Biochemist: Which surface of the target does this minibinder cover? The target is a RelE/ParE family toxin from a type II toxin-antitoxin system of Cronobacter.

Target sequence: MAEYRLTDEAQRDLKQIKKFTEIRFGTRHARAYLLKIRRTFEQLAHTPEMGEQSAIKVGYPLRRFPCASHIIYYSPPDSGIIVLAVLHHSRLPAGELSTRPV

Starting binder: REEELKEKLKKVLKKYGLKEEQLDVSLYDEDGDVSVFVFIEDDDGRTKVTIYESNGNTSIYSIYEEFDELAKEVVEVIKEFLKSQ

A model of the two together, with the target as the first chain:
Amino acid sequence: MAEYRLTDEAQRDLKQIKKFTEIRFGTRHARAYLLKIRRTFEQLAHTPEMGEQSAIKVGYPLRRFPCASHIIYYSPPDSGIIVLAVLHHSRLPAGELSTRPV
Amino acid sequence: REEELKEKLKKVLKKYGLKEEQLDVSLYDEDGDVSVFVFIEDDDGRTKVTIYESNGNTSIYSIYEEFDELAKEVVEVIKEFLKSQ
Repeated sequence: MAEYRLTDEAQRDLKQIKKFTEIRFGTRHARAYLLKIRRTFEQLAHTPEMGEQSAIKVGYPLRRFPCASHIIYYSPPDSGIIVLAVLHHSRLPAGELSTRPV
Repeated sequence: REEELKEKLKKVLKKYGLKEEQLDVSLYDEDGDVSVFVFIEDDDGRTKVTIYESNGNTSIYSIYEEFDELAKEVVEVIKEFLKSQ
């Protein structure tokens, strides 16, 4: 089974997304949105090539894939993926990713 | 109920030497369709364990082996709690 894992920072992103979505759109929307993100993680773990190679230079392979209002940034190991960030599409990824350890 | 689950999980954290403030639990009940999110921080405030239980599917998002046993026990408590509801 293809696996996916999240860095500390990606887990923090997910927690912030849950909190923000609950406050702004309610618990029903937050649950549905987080389920959609999980399904997307599962798809990317199974088929890591779905995402585009990112032009951002971070010193390791970086791919990106849109999920609703967010972009999932991940790096594929030999099997599965490591999710590095889940950022709202309005945010500038270079600044966010350059400050995150691998 | 979310508060009851949170109390059970605080006991698990205490067993592993963690403080109750390091635990964040959310339980969503949408017309009987129940989902649970758990976030556990280390002593430095970094989120080291994330568990999402929904529709009988369990996801553990931690990449750190040192938290594997904690995460496994948390999942067991969540599953037993949901079965008893």

Structural biologist: It covers two helices rich in lysine and arginine, along with a strand near the toxin's N-terminus. The binder lays its sheet across the helices and a loop beside the strand. All the structures and binding effects here come from computation, not measurement.

Biochemist: What does the binder substitution V49T do?

Structural biologist: Val49 has a backbone hydrogen bond with target Gln11. Predicted binding is essentially unchanged, so the starting design remains the parent. Threonine keeps that bond, but its hydroxyl finds no target partner.

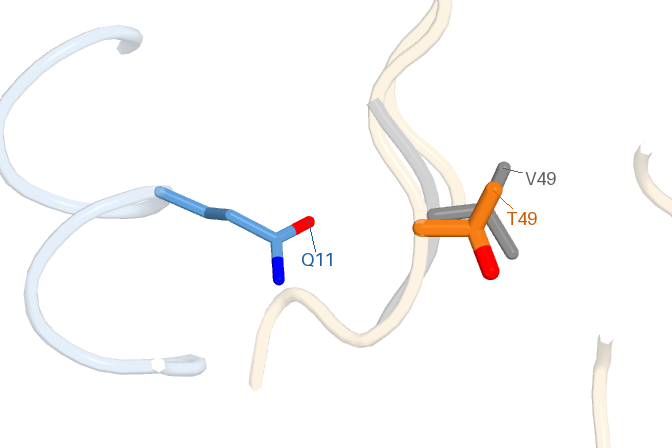
V49T beside target Gln11, with the old side chain gray, the new one orange and target residues blue. In every panel, a dashed line is a polar contact in that particular model; the discussion ignores those that don't recur across predictions.

Biochemist: And T47M?

Structural biologist: Thr47 rests against target Gln11. This variant is expected to be a weaker binder. It has no reliably modelled position on the toxin, so contacts cannot explain the loss.

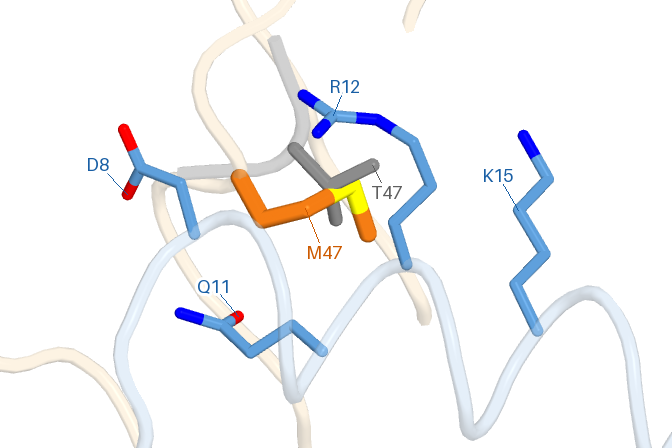
T47M with target Asp8, Gln11, Arg12 and Lys15.

Biochemist: What about E30Q/K48Y/Y61Q/I63R?

Structural biologist: Glu30 touches target Arg28 and Arg31, and Lys48 forms a salt bridge with target Asp8. Tyr61 and Ile63 lie along the toxin's strand, both touching its Leu6. The predicted loss is large, and the placement uncertain. Removing an acid and adding an arginine may suit this basic surface poorly.

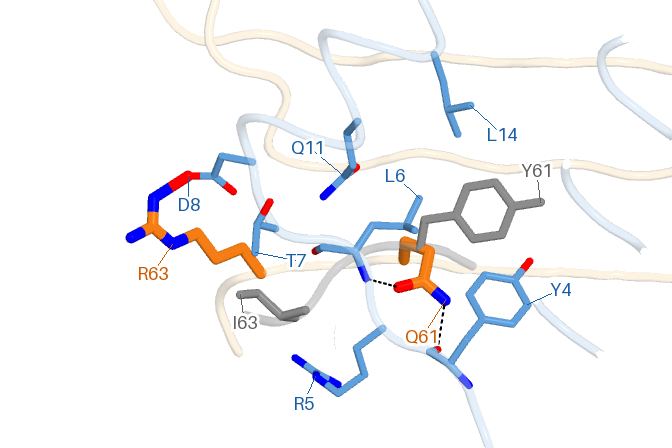
Y61Q/I63R near target Tyr4, Arg5, Leu6 and Gln11.

Biochemist: How does K48L/V49T fare?

Structural biologist: Lys48 pairs with target Asp8, and Val49 bonds to target Gln11. The prediction is about level with the parent. Leu48 makes no lasting contact and Thr49 only grazes Gln11, while the sheet gains some packing elsewhere. The Lys48 salt bridge looks dispensable.

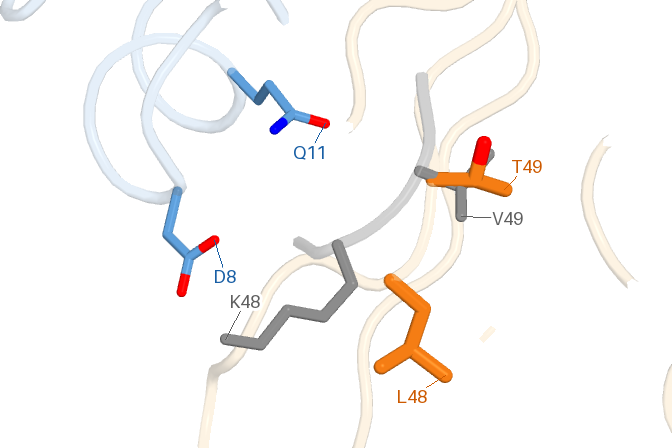
K48L/V49T with target Asp8 and Gln11.

Biochemist: What happens in the loop with Y61A/Y64H?

Structural biologist: Tyr61 touches target Tyr4, Leu6, Gln11 and Leu14, while Tyr64 hydrogen-bonds to target Asp8. Little change is predicted, and the parent stays. Ala61 still touches Tyr4 and Leu6, and His64 keeps the Asp8 bond. New contacts, including binder Thr50 against target Leu6, may offset the missing ring.

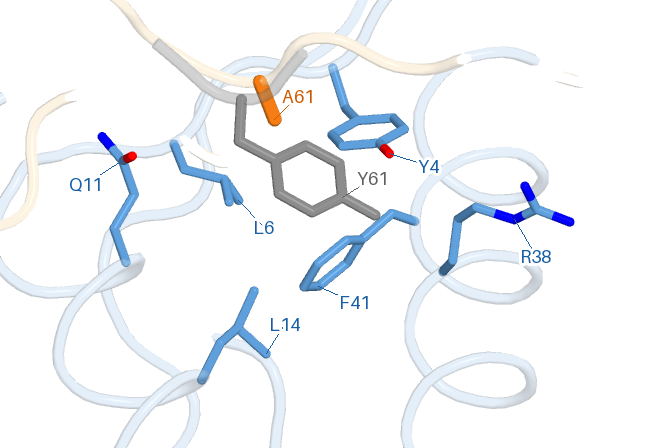
Y61A among target Tyr4, Leu6, Gln11 and Leu14.

Biochemist: And D24Q/E30W/F39Y/R46Y?

Structural biologist: Asp24 forms a salt bridge with target Lys15, Glu30 meets target Arg28 and Arg31, Phe39 lies against target Lys15 and Lys18, and Arg46 brushes target Asp8. A much weaker binder is expected, with no dependable model of the complex. Losing two acids that face basic residues is a plausible cause.

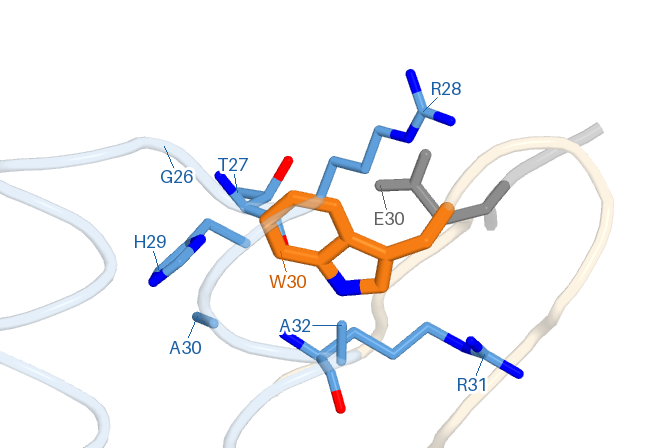
E30W laid onto the parent's pose, near target Arg28 and Arg31.

Biochemist: What comes of S35V/F39L/K48M/I63M?

Structural biologist: Ser35 hydrogen-bonds to target Arg31, and Phe39 covers target Lys15 and Lys18. Lys48 pairs with target Asp8, and Ile63 touches target Arg5 and Leu6. Together the substitutions give a large predicted loss and no clear binding mode. Leucine may cover the lysine stems less well than a ring, though that change is not isolated.

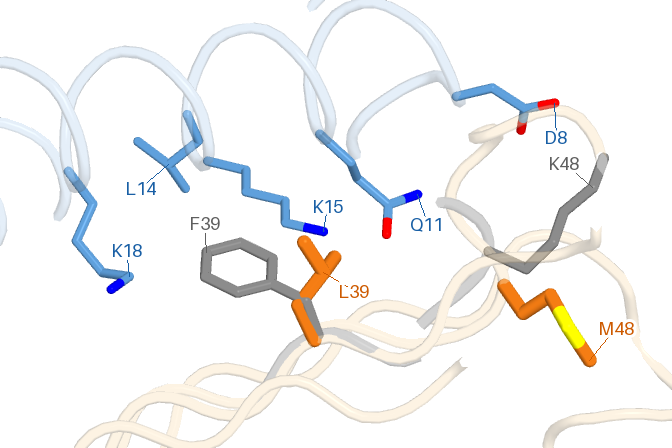
F39L/K48M laid onto the parent's pose, with target Asp8, Lys15 and Lys18.

Biochemist: What about V49K/S54A?

Structural biologist: Val49 and Ser54 have backbone hydrogen bonds with target Gln11 and Arg38, respectively. Predicted binding falls sharply, and the arrangement is unresolved. Such bonds need not depend on the binder's side chains, so charge repulsion or a changed loop shape might be responsible.

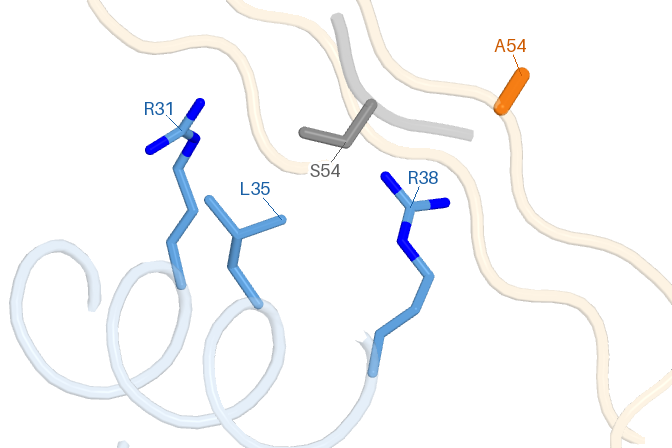
S54A overlaid on the parent's pose, near target Arg31, Leu35 and Arg38.

Biochemist: And D33Y alone?

Structural biologist: Asp33 forms a salt bridge with target Arg31. The result is a predicted loss, without a trustworthy structure. Other variants lose that bridge at no apparent cost, so tyrosine's bulk or the missing negative charge may matter more than the specific pairing.

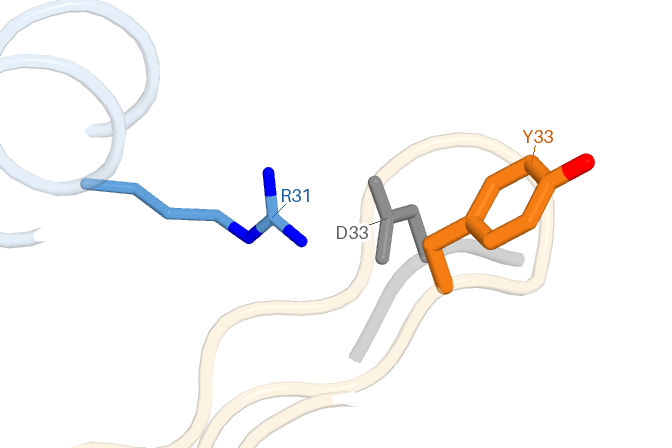
D33Y beside target Arg31.

Biochemist: How about S26Y/T50S?

Structural biologist: Ser26 hydrogen-bonds to target Lys18, while Thr50 bonds to and leans on target Gln11. This is expected to be a far weaker binder, and its contacts are uncertain. Tyrosine could crowd Lys18, but the two effects cannot be separated.

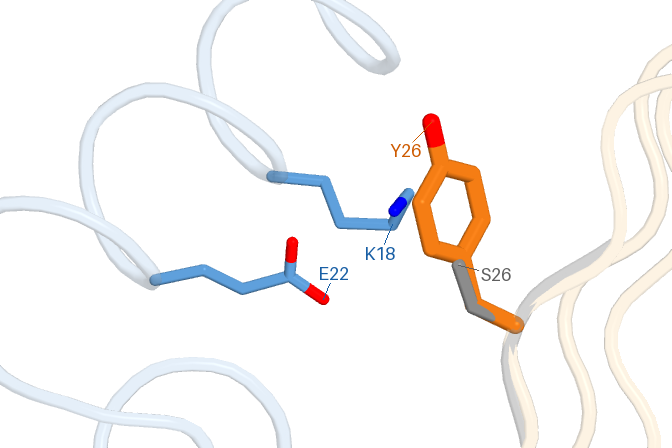
S26Y overlaid on the parent's pose, with target Lys18 and Glu22.

Biochemist: What does Y28W/E30V/S35E/T50Y do?

Structural biologist: Tyr28 hydrogen-bonds to target Glu22 and, like Glu30 and Ser35, touches target Arg31. Thr50 meets target Gln11. A large loss is predicted, with no settled placement. Tryptophan lacks tyrosine's hydroxyl, and the larger rings at binder positions 28 and 50 may not fit.

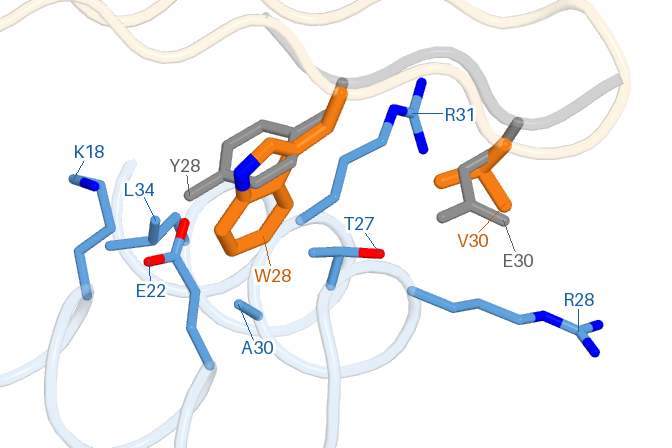
Y28W/E30V laid onto the parent's pose, near target Glu22, Arg28 and Arg31.

Biochemist: And F37Y/R46A/S62N/I63V?

Structural biologist: Phe37 sits against target Lys18 and Leu34, Arg46 skims target Asp8, and Ser62 and Ile63 contact target Arg5. Much weaker binding is expected. No reliable geometry shows why, although burying a hydroxyl near Leu34 could be costly.

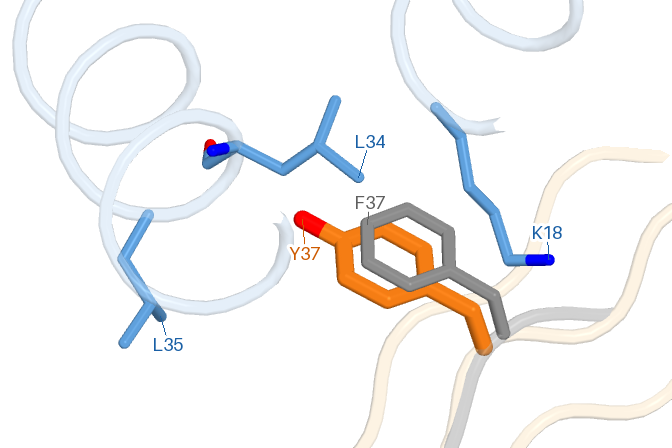
F37Y with target Lys18, Leu34 and Leu35.

Biochemist: What about T47M/T58V?

Structural biologist: Thr47 touches target Gln11, and Thr58 only just reaches target Arg38. This is a predicted gain, and the variant becomes the parent. Met47 spreads across target Asp8, Gln11 and Arg12, with a backbone hydrogen bond to Asp8. Binder Glu41 switches its salt bridge from target Lys15 to Arg12, binder Gly45 also bonds to Arg12, and binder Lys48 releases Asp8.

Since T47M alone is a predicted loss, T58V makes the difference here, yet Val58 hardly contacts the toxin. Valine favors strands and may help the sheet position the methionine.

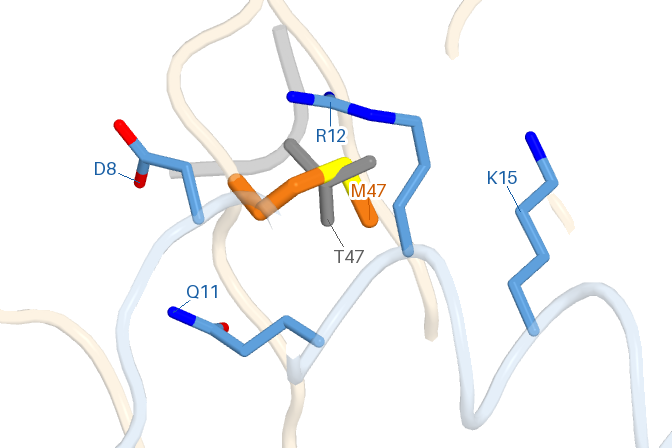
T47M among target Asp8, Gln11, Arg12 and Lys15.

Biochemist: What does V49T do on this parent?

Structural biologist: Val49 now rests against target Gln11 as well as making the backbone bond. The predicted gain is large, and the substitution is carried forward. Thr49 keeps both contacts and adds a side-chain hydrogen bond to Gln11, while binder Phe37 gains contact with target Lys18. Threonine resembles valine in shape but offers a hydroxyl. The same substitution is neutral in the starting design, so this parent probably brings that hydroxyl within reach.

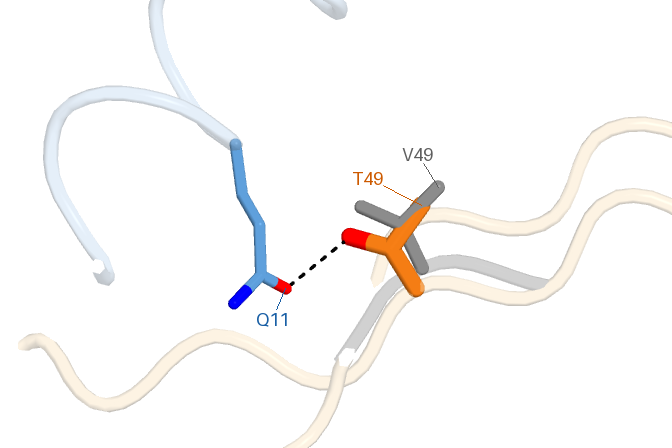
V49T next to target Gln11.

Biochemist: And D24N/S35N/E53N/Y61F?

Structural biologist: In this parent, Asp24 and Glu53 form salt bridges with target Lys18 and Arg38, while Ser35 and Tyr61 hydrogen-bond to target Arg31 and Tyr4. The variant is expected to be a much weaker binder and cannot be placed reliably. Neutralizing both acids is a likely contributor, and the missing tyrosine hydroxyl may add to it.

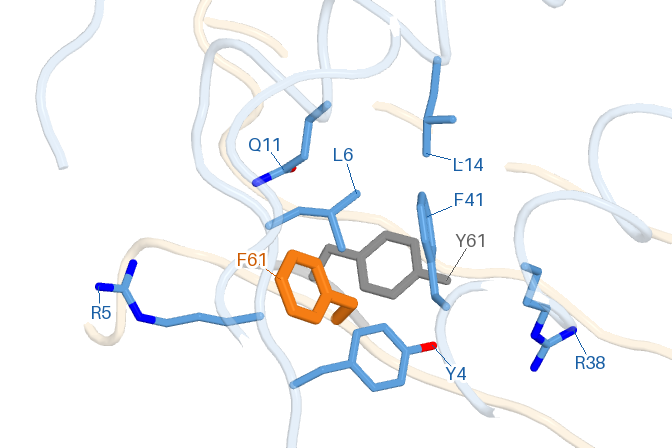
Y61F overlaid on the parent's pose, among target Tyr4, Leu6, Gln11 and Leu14.

Biochemist: How does S35V/T50I/Y64H/K83E fare?

Structural biologist: Ser35 hydrogen-bonds to target Arg31 and Tyr64 to target Asp8, while Thr50 and Lys83 have no persistent target contact in this parent. A predicted gain makes this the new parent. Val35 leans on Arg31 without the hydrogen bond, and binder Asp33 trades its Arg31 salt bridge for a backbone bond. His64 keeps the Asp8 bond, and Ile50 and Glu83 find no steady partner. These contacts do not clearly explain the gain. A steadier sheet or a more negative binder might, but no single substitution can take credit.

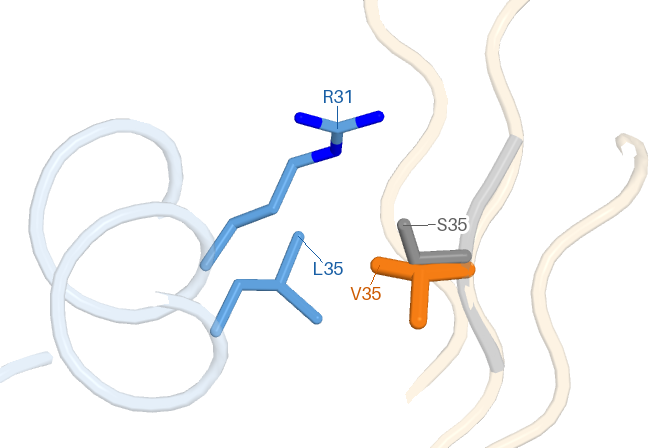
S35V with target Arg31 and Leu35.

Biochemist: Which design is best overall?

Structural biologist: That variant, which carries S35V/T47M/V49T/T50I/T58V/Y64H/K83E. It is expected to be a far stronger binder than the starting design, and its interface is modelled with confidence.

Final binder: REEELKEKLKKVLKKYGLKEEQLDVSLYDEDGDVVVFVFIEDDDGRMKTIIYESNGNVSIYSIHEEFDELAKEVVEVIKEFLESQ

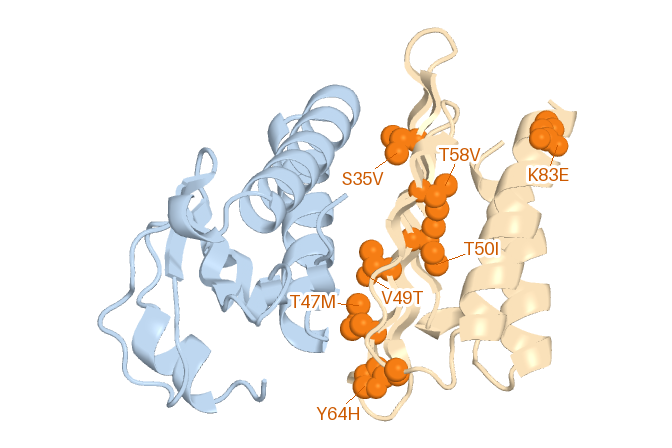
The whole final complex, with the target pale blue, the binder pale orange and side chains that differ from the start as orange spheres.

Biochemist: So what does this target want from a binder?

Structural biologist: The predictions favor a strand fitted closely against target Gln11, with a small hydroxyl-bearing side chain at binder position 49 and a long, flexible nonpolar one at 47. Both depend on context: Met47 helps in company with Val58, and Thr49 once that pair is present.

They also favor acids facing the toxin's positive charges. Binder Asp24 meets target Lys18, Glu30 meets target Arg28 and Arg31, Glu41 meets target Arg12, and Glu53 meets target Arg38. Between these, the binder's aromatic Tyr28, Phe37 and Phe39 cover the helices' leucines and the stems of their lysines and arginine. In the binder's loop, Tyr61 lies against target Tyr4 and Leu6, though alanine is tolerated in one variant, and either tyrosine or histidine at 64 can bond to target Asp8.

The predictions disfavor variants that strip away the acids, alter the sheet's aromatic residues, or put bulky rings at binder positions 26, 30 or 33. Most of those warnings come from combined substitutions, so they apply less certainly to any one position.